The target is a bacterial protein containing a cyclophilin-like domain. Its binding site lies on beta strands and neighbouring loops, with aromatic side chains set among polar and acidic ones.

Target sequence: MKKLILIALFFCVMVNANEKEISTMKVKLNDKIFSATLEQNEAVNAFTQMMKKAPVVIKMCDYAGFEKVGSLGRNLPTSNTHITTKIGDIVLYNDNQIVIFYGSNSWDYTKIGHIDEVNNLKETLGNGDVEASFWLE

Starting minibinder, 68 residues: QDYFDADFNGYTKEELKEMIDDYRRQLFEAGENGAAARERAERLAAIQRLYQQGRYEDAFEELQALMQ

Computed backbone of the complex, before any changes:
């Protein structure tokens, strides 16, 4: 049996097994609820397991006028890549911080997801602290 | 290994990146709020932009000034 054939079959099975995972979550920011599309990576797998147990609630503060940042309270596995963020992006930074962008930065992050409809996002986030709640429906 | 050539003290761009990430972690863990904390965060974001432009010596110098 050729080793290359076994590797290809294994890879195809692994790719197909991940196609139907949970793909959306709800994000409440203060008094407004948004839908977000989730990325597929090990950080999202771990974050999803947290949300299956209970809504994840994070107190977030403003950082640098373009993002809100809060502690997750635990470390997640990371899949850092170079990302130029845009309004609505949700990332994991330094394995334990959740970041919601309402502006742009270019740095290494692990992508968690993206808020689908961002029209009211900046207004909802405002200039101060925000309480964020994340859950699965 | 990728070194930036303007400083023969042996810093790599990977080491500089780690220094930037470690300092941001320190700022977050300190839990500071208000105008001074926002100013430090804005300066760090500017340092990140210098790094991405390949301006590693400039980013390093600004980081050292910020860490004072």
């Amino acid at each position: 049996m050729k080793k290359l054939i076994l590797i290809a079959l294994f890879f195809c099975v692994m790719v197909n097994a991940n196609e139907k995972e949970i793909s959306t979550m709800k994000v409440k920011l203060n008094d407004k609820i948004f839908s977000a599309t989730l990325e597929q990576n090990e950080a999202v797998n771990a974050f999803t397991q947290m949300m299956k147990k209970a809504p994840v609630v994070i107190k977030m503060c403003d950082y640098a006028g373009f993002e809100k940042v809060g502690s997750l309270g635990r470390n997640l596995p990371t899949s850092n890549t170079h990302i130029t963020t845009k309004i609505g992006d949700i990332v994991l930074y330094n394995d334990n911080q959740i970041v919601i962008f309402y502006g742009s930065n270019s740095w290494d992050y692990t992508k968690i997801g993206h808020i689908d409809e961002v029209n009211n996002l900046k207004e909802t986030l405002g200039n101060g602290d925000v309480e964020a709640s994340f859950w699965l429906e | 290994q990728d070194y930036f050539d303007a400083d023969f003290n042996g810093y790599t761009k990977e080491e500089l990146k780690e220094m930037i990430d470690d300092y941001r972690r320190q700022l977050f863990e300190a839990g500071e709020n208000g105008a001074a904390a926002r100013e430090r965060a804005e300066r760090l974001a500017a340092i990140q932009r210098l790094y991405q432009q390949g301006r590693y010596e400039d980013a390093f110098e600004e980081l050292q000034a910020l860490m004072q």

Two binder helices met the site. Helix 1 reached from the target's Trp107 and Asp108 past Tyr93 to Val69, while helix 2 lay along its Tyr63, Ala64, Asn105 and Trp107. All structures and binding outcomes here were predicted by computer, not measured. Each variant made substitutions in the incumbent, the best binder design so far, and was compared with it.

## Variant 1: A41R, E42R

On binder helix 2, Ala41 rested against the target's Tyr63 and Ala64, and Glu42 against Ala64. Replacing both with arginine was predicted to impair binding, so the starting design stayed. Arg41 kept the Tyr63 contact and hydrogen-bonded to the backbone of target Asp62, but Arg42 only grazed Ala64. Two long, positive neighbours may have fitted this edge poorly.

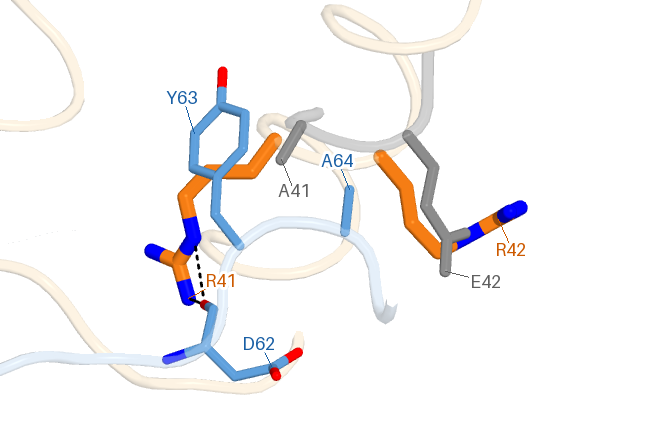
A41R and E42R beside target Asp62, Tyr63 and Ala64, with old side chains gray, new ones orange and target residues blue. The close-ups each come from a single predicted structure, whose polar contacts are dashed; the discussion ignores those that don't recur across predictions.

## Variant 2: D21N, Q48Y

The binder's Asp21 hydrogen-bonded to target Tyr93 and Trp107, while its Gln48 bonded to target Asn105 and touched Trp107. This pair was predicted to be severely damaging and was dropped. No reliable bound arrangement emerged. Asparagine is a weaker hydrogen-bond acceptor than aspartate and tyrosine is bulkier than glutamine, so either could have been responsible.

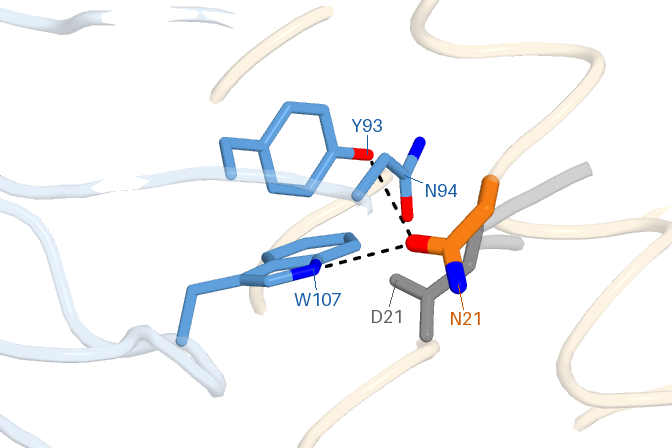
D21N with target Tyr93, Asn94 and Trp107.

## Variant 3: F28L, E42Q, R49N

Phe28, on binder helix 1, covered target Val69, Gly70, Ser71 and Gln97. On helix 2, Glu42 touched target Ala64 and Arg49 had no lasting partner. Together the substitutions were predicted to improve binding, and this variant became the incumbent.

Leu28 settled against target Tyr63 and Val69, and Gln42 hydrogen-bonded to the Ala64 backbone. The binder's Asn49 stayed unengaged, and its Arg25 left target Asn94. Leucine may have fitted better, or removing Glu42's charge may have suited an acidic surface.

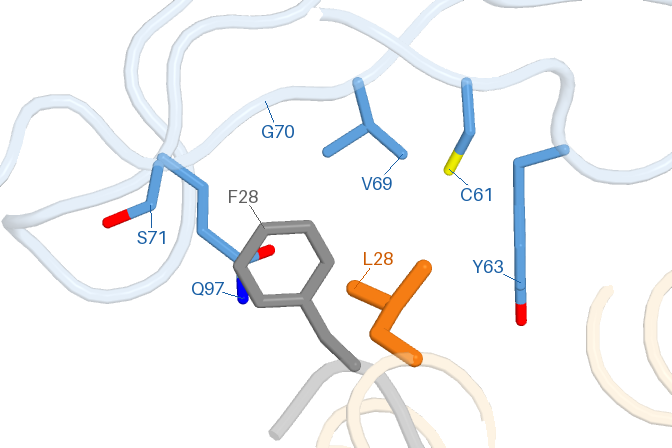
F28L among target Tyr63, Val69, Ser71 and Gln97.

## Variant 4: K17S, E32D, R38K

Binder Lys17 lay against target Trp107 and formed a salt bridge with Asp108. The binder's Arg38 touched target Ala64, and its loop residue Glu32 was free. Predicted binding was essentially unchanged, and the incumbent stayed. Ser17 kept only Trp107, and Lys38 brushed target Asp62. New contacts, from binder Arg24 to target Gln97 and binder Leu27 to target Tyr63, may have offset the lost bridge.

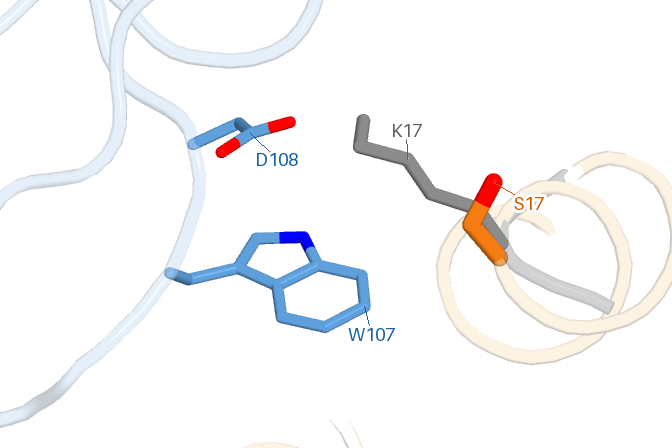
K17S beside target Trp107 and Asp108.

## Variant 5: K17S, R38K

The same substitutions at Lys17, partner of target Trp107 and Asp108, and Arg38, partner of target Ala64, now came without E32D. They were predicted to weaken binding and were discarded. The salt bridge again vanished, this time without gains elsewhere, and Lys38 only skimmed the target. How E32D compensated without a contact of its own was unclear.

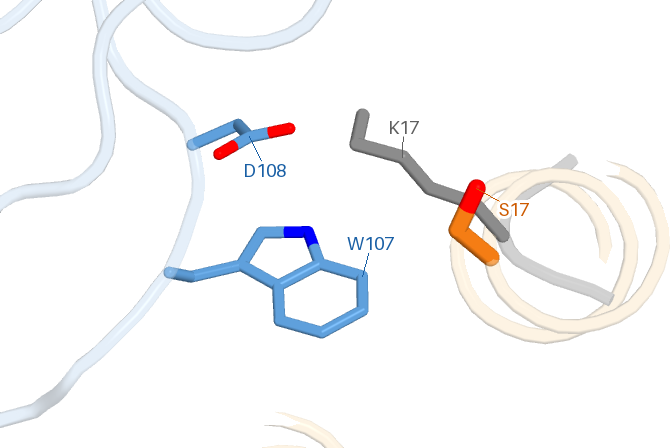
K17S with target Trp107 and Asp108.

## Variant 6: D21S, R24P, R38K

Binder Asp21 bonded to target Tyr93 and Trp107, and binder Arg38 touched target Ala64. Arg24, on helix 1, lay across target Tyr63 and Tyr93 and paired with Glu67. The variant was predicted to impair binding greatly and could not be placed reliably. Serine was probably too short for aspartate's bonds, while proline cannot form the salt bridge and tends to break helices.

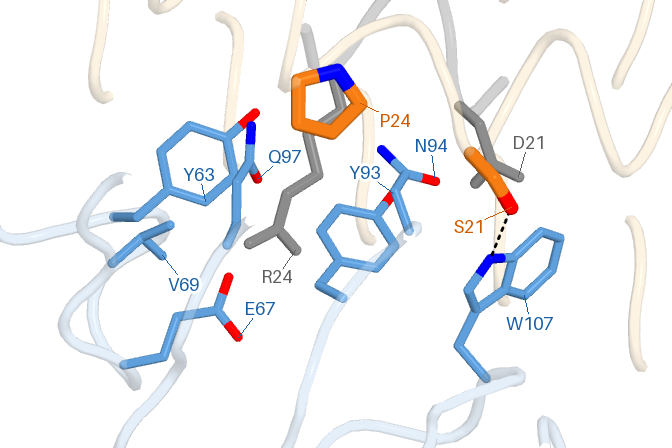
R24P and D21S near target Tyr63, Glu67, Tyr93 and Trp107.

## Variant 7: D21L, L44I

Binder Asp21 held its bonds to target Tyr93 and Trp107, whereas Leu44, on helix 2, scarcely reached target Tyr63. Changing both was predicted to weaken binding sharply, leaving the complex uncertain. A leucine side chain cannot hydrogen-bond, which made D21L the likelier cause.

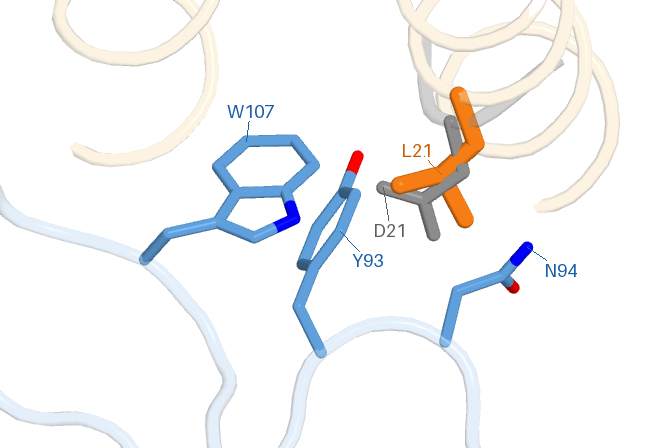
D21L facing target Tyr93, Asn94 and Trp107.

## Variant 8: Q52D

Gln52, on binder helix 2, hydrogen-bonded to target His82 and leaned on Ser106 and Trp107. This substitution alone was predicted to be highly damaging. No dependable structure resulted, but aspartate is shorter, lacks an amide donor and may have been repelled by target Asp108.

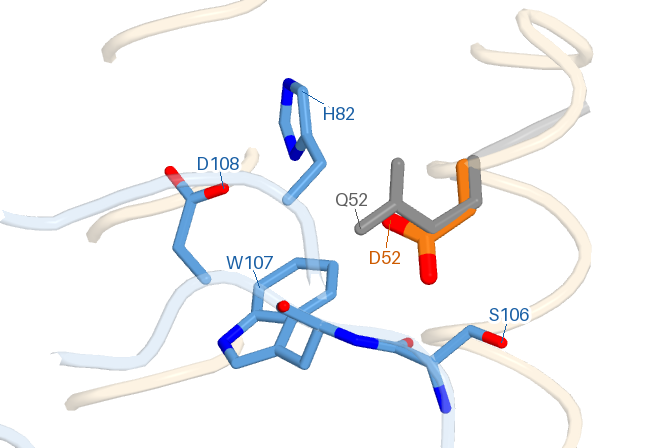
Q52D overlaid on the incumbent's pose, with target His82, Ser106, Trp107 and Asp108.

## Variant 9: L28F, I47V

Binder Leu28 touched target Tyr63 and Val69, while Ile47, on helix 2, had no stable target contact. The pair was predicted to impair binding, so leucine stayed. The restored Phe28 met target Cys61, Val69, Gly70 and Gln97 but missed Tyr63. This suggested that leucine suited the patch better, although neither comparison isolated position 28.

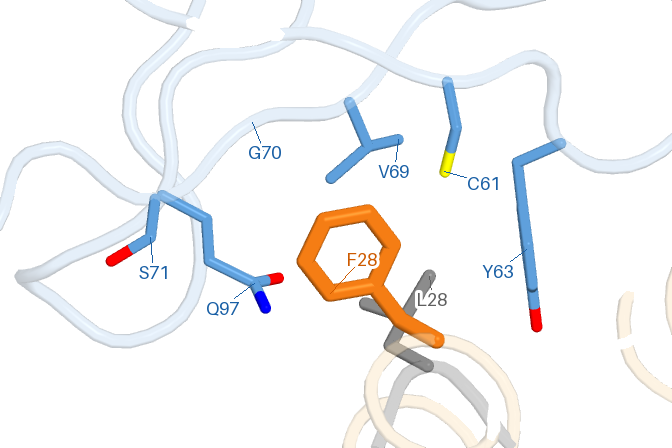
L28F among target Cys61, Tyr63, Val69 and Gln97.

## Variant 10: R25Q

Arg25, on binder helix 1, had no persistent partner in the incumbent. Glutamine was predicted to be tolerated, with no clear gain, and was not adopted. Both Gln25 and binder Arg24 hydrogen-bonded to target Gln97, but binder Leu28 lost target Tyr63, perhaps cancelling the benefit.

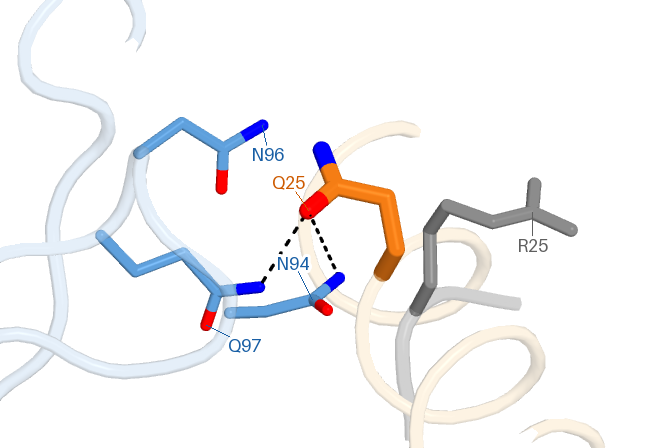
R25Q near target Asn94, Asn96 and Gln97.

## Variant 11: K17F, Y51M

The binder's Lys17 and Tyr51 both touched target Trp107, and Lys17 also paired with target Asp108. These hydrophobic replacements were predicted to weaken binding greatly. Both still reached Trp107, and binder Arg38 gained a salt bridge to target Asp62. That apparently could not make up for losing the Asp108 bridge, the tyrosine ring, or both.

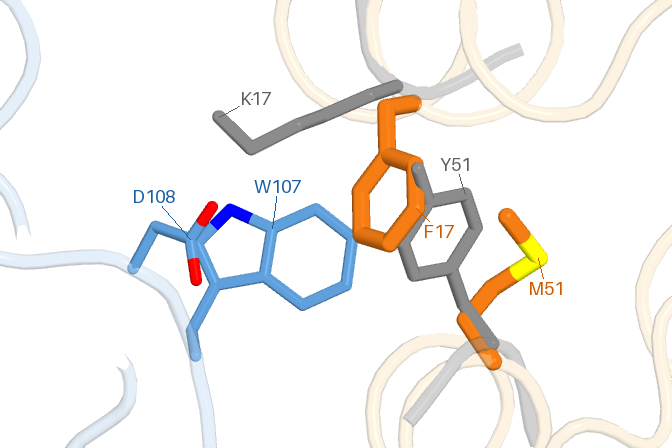
K17F and Y51M around target Trp107 and Asp108.

## Variant 12: K17S, Q48R

Binder Lys17 bridged to target Asp108, binder Gln48 bonded to target Asn105, and both touched Trp107. The combination was predicted to be very damaging and gave no trustworthy complex. Since K17S had appeared in milder outcomes, a long, charged arginine crowding Trp107 was a plausible cause.

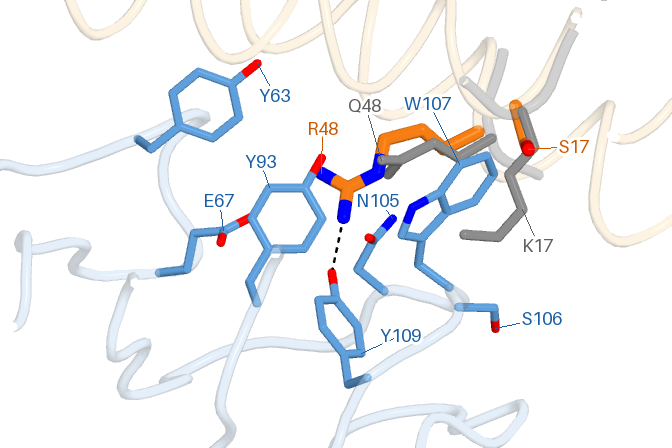
Q48R and K17S with target Tyr63, Asn105 and Trp107.

## Variant 13: N33K

Asn33 sat in the loop between the binder's interface helices, without a regular target contact. Lysine there was predicted to strengthen binding, giving a new incumbent. Lys33 formed a salt bridge with target Asp129, while binder Asp21 lost its packing against target Tyr93 but kept the hydrogen bond. The longer, positive side chain probably helped by reaching a previously unused charge.

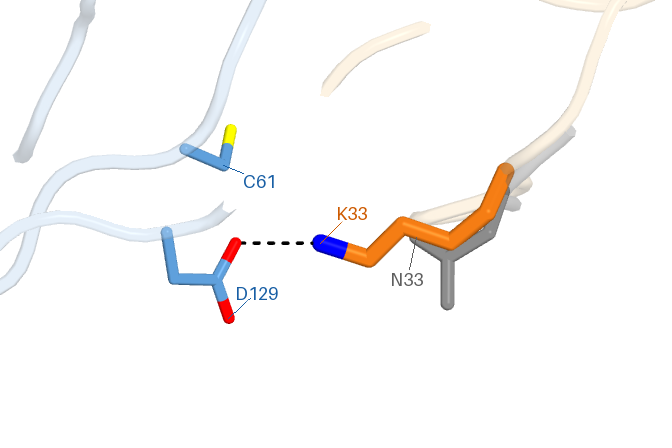
N33K beside target Cys61 and Asp129.

## Variant 14: I20W, R38K

Ile20, on binder helix 1, touched target Trp107, and Arg38, on helix 2, touched target Ala64. The two substitutions were predicted to be advantageous, and both were carried forward.

Trp20 spanned target Tyr63 and Trp107, while Lys38 made no lasting contact. The binder shifted: its Asp21 regained packing against target Tyr93, and its Asp21 and Arg25 gained hydrogen bonds to target Asn94. Its Leu28 lost Tyr63, and its Ala41 drew back from Tyr63 and Ala64. A broad ring joining two target aromatics was the likelier source of the gain, though it was not tested alone.

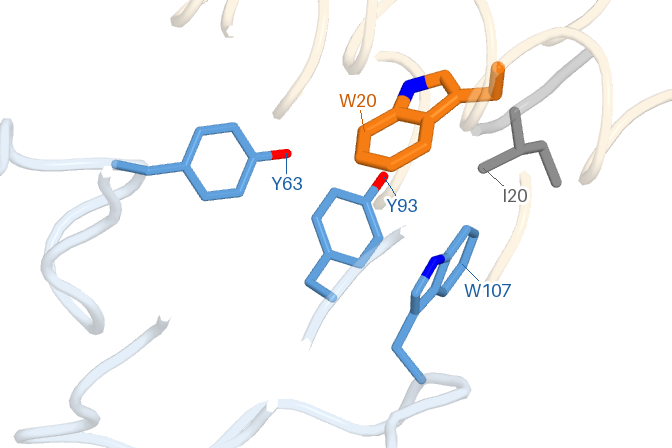
I20W among target Tyr63, Tyr93 and Trp107.

## Variant 15: D21K, Q52S

Binder Asp21 now bonded to target Tyr93, Trp107 and Asn94, and binder Gln52 to target Asn105 and the Ser106 backbone. Replacing them was predicted to impair binding severely, with no credible placement on the target. Lysine's side chain cannot accept hydrogen bonds, and serine probably lacked glutamine's reach.

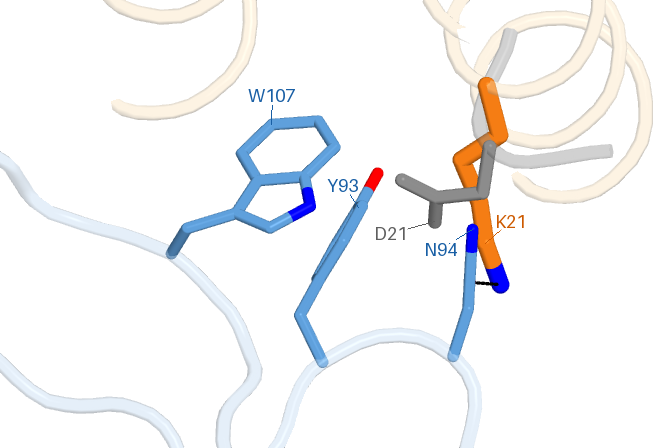
D21K against target Tyr93, Asn94 and Trp107.

## Variant 16: Q52N

Besides bonding to target Asn105 and Ser106, binder Gln52 rested on target Trp107. Shortening it by one carbon was predicted to weaken binding, so glutamine stayed. Asn52 retained only the Ser106 bond. Despite some gains elsewhere, binder Trp20 also lost target Tyr63. With the amide preserved, length appeared to matter.

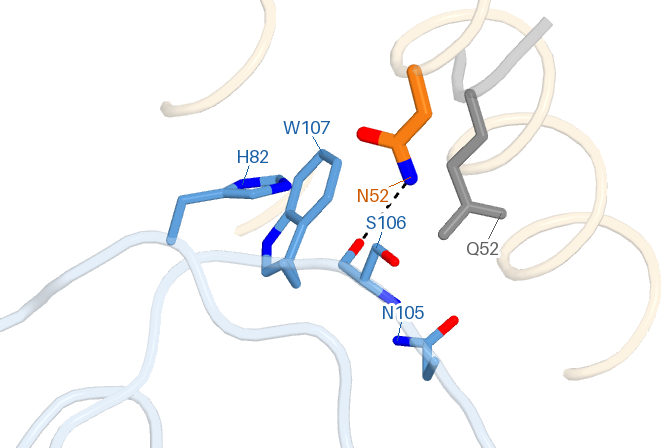
Q52N with target His82, Asn105, Ser106 and Trp107.

## Variant 17: R24I, E29Y

On binder helix 1, Arg24 lay over target Tyr63 and Tyr93 and bridged to Glu67, while Glu29 hydrogen-bonded to target Asn96. The variant was predicted to be strongly damaging, and its position on the target was unresolved. Isoleucine's lack of charge and reach offered one explanation, though Tyr29 may have contributed.

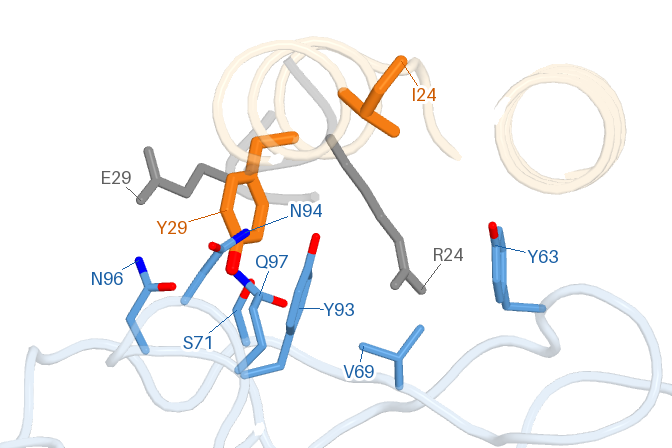
R24I and E29Y overlaid on the incumbent's pose, near target Tyr63, Tyr93 and Asn96.

## Variant 18: R25H, L28D, A41W

Binder Arg25 bonded to target Asn94 and paired with Asp95. The binder's Leu28 nestled against target Val69, Tyr93 and Gln97, and its Ala41 grazed target Tyr63. These substitutions were predicted to weaken binding greatly. His25 merely touched Asn94, Asp28 kept only Gln97, and Trp41 found no partner. Losing a salt bridge and putting a charge on a hydrophobic patch were both plausible costs.

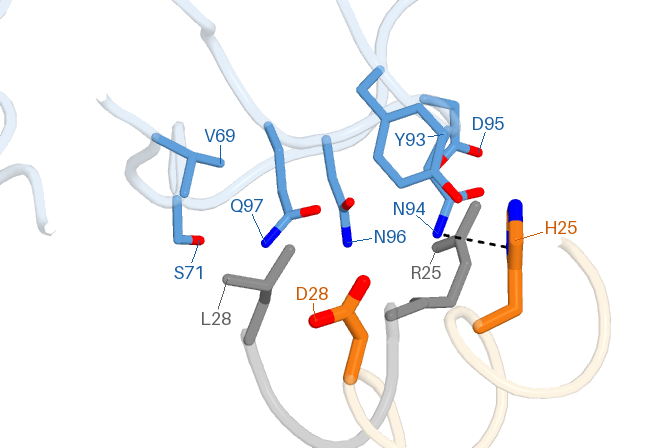
L28D and R25H near target Val69, Asn94, Asp95 and Gln97.

## What the predictions favor

The best design was variant 14, carrying I20W, F28L, N33K, R38K, E42Q and R49N. It was predicted to bind far better than the start, with a confidently modelled interface.

Final sequence: QDYFDADFNGYTKEELKEMWDDYRRQLLEAGEKGAAAKERAQRLAAIQNLYQQGRYEDAFEELQALMQ

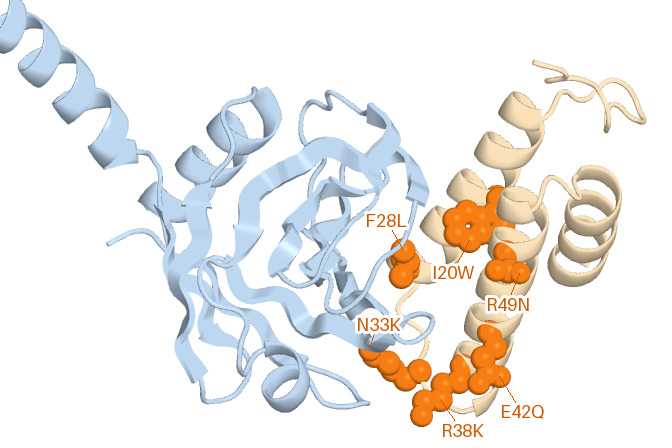
The final complex, with the target pale blue, the binder pale orange and side chains that differ from the start as orange spheres.

The predictions favor a binder that surrounds the target's Tyr63, Tyr93 and Trp107. On the binder, that means a large aromatic at 20, a hydrogen-bond-accepting aspartate at 21, an arginine at 24 reaching target Glu67, and a leucine at 28 against target Val69. Helix 2 completes the cover of Trp107 with Gln48, Tyr51 and Gln52. Around this core, positive side chains at binder positions 17, 25 and 33 meet target Asp108, Asp95 and Asp129, although position 25 tolerated glutamine before its bridge formed.

The predictions disfavor shortening binder Gln52, and every variant replacing binder Asp21, Arg24 or Gln48 fared far worse. Removing the charge at 17, adding one at 28 or adding bulk at 41 also looks unpromising. Of these cautions, only the one for position 52 rests on single substitutions; the others are inferred from combinations.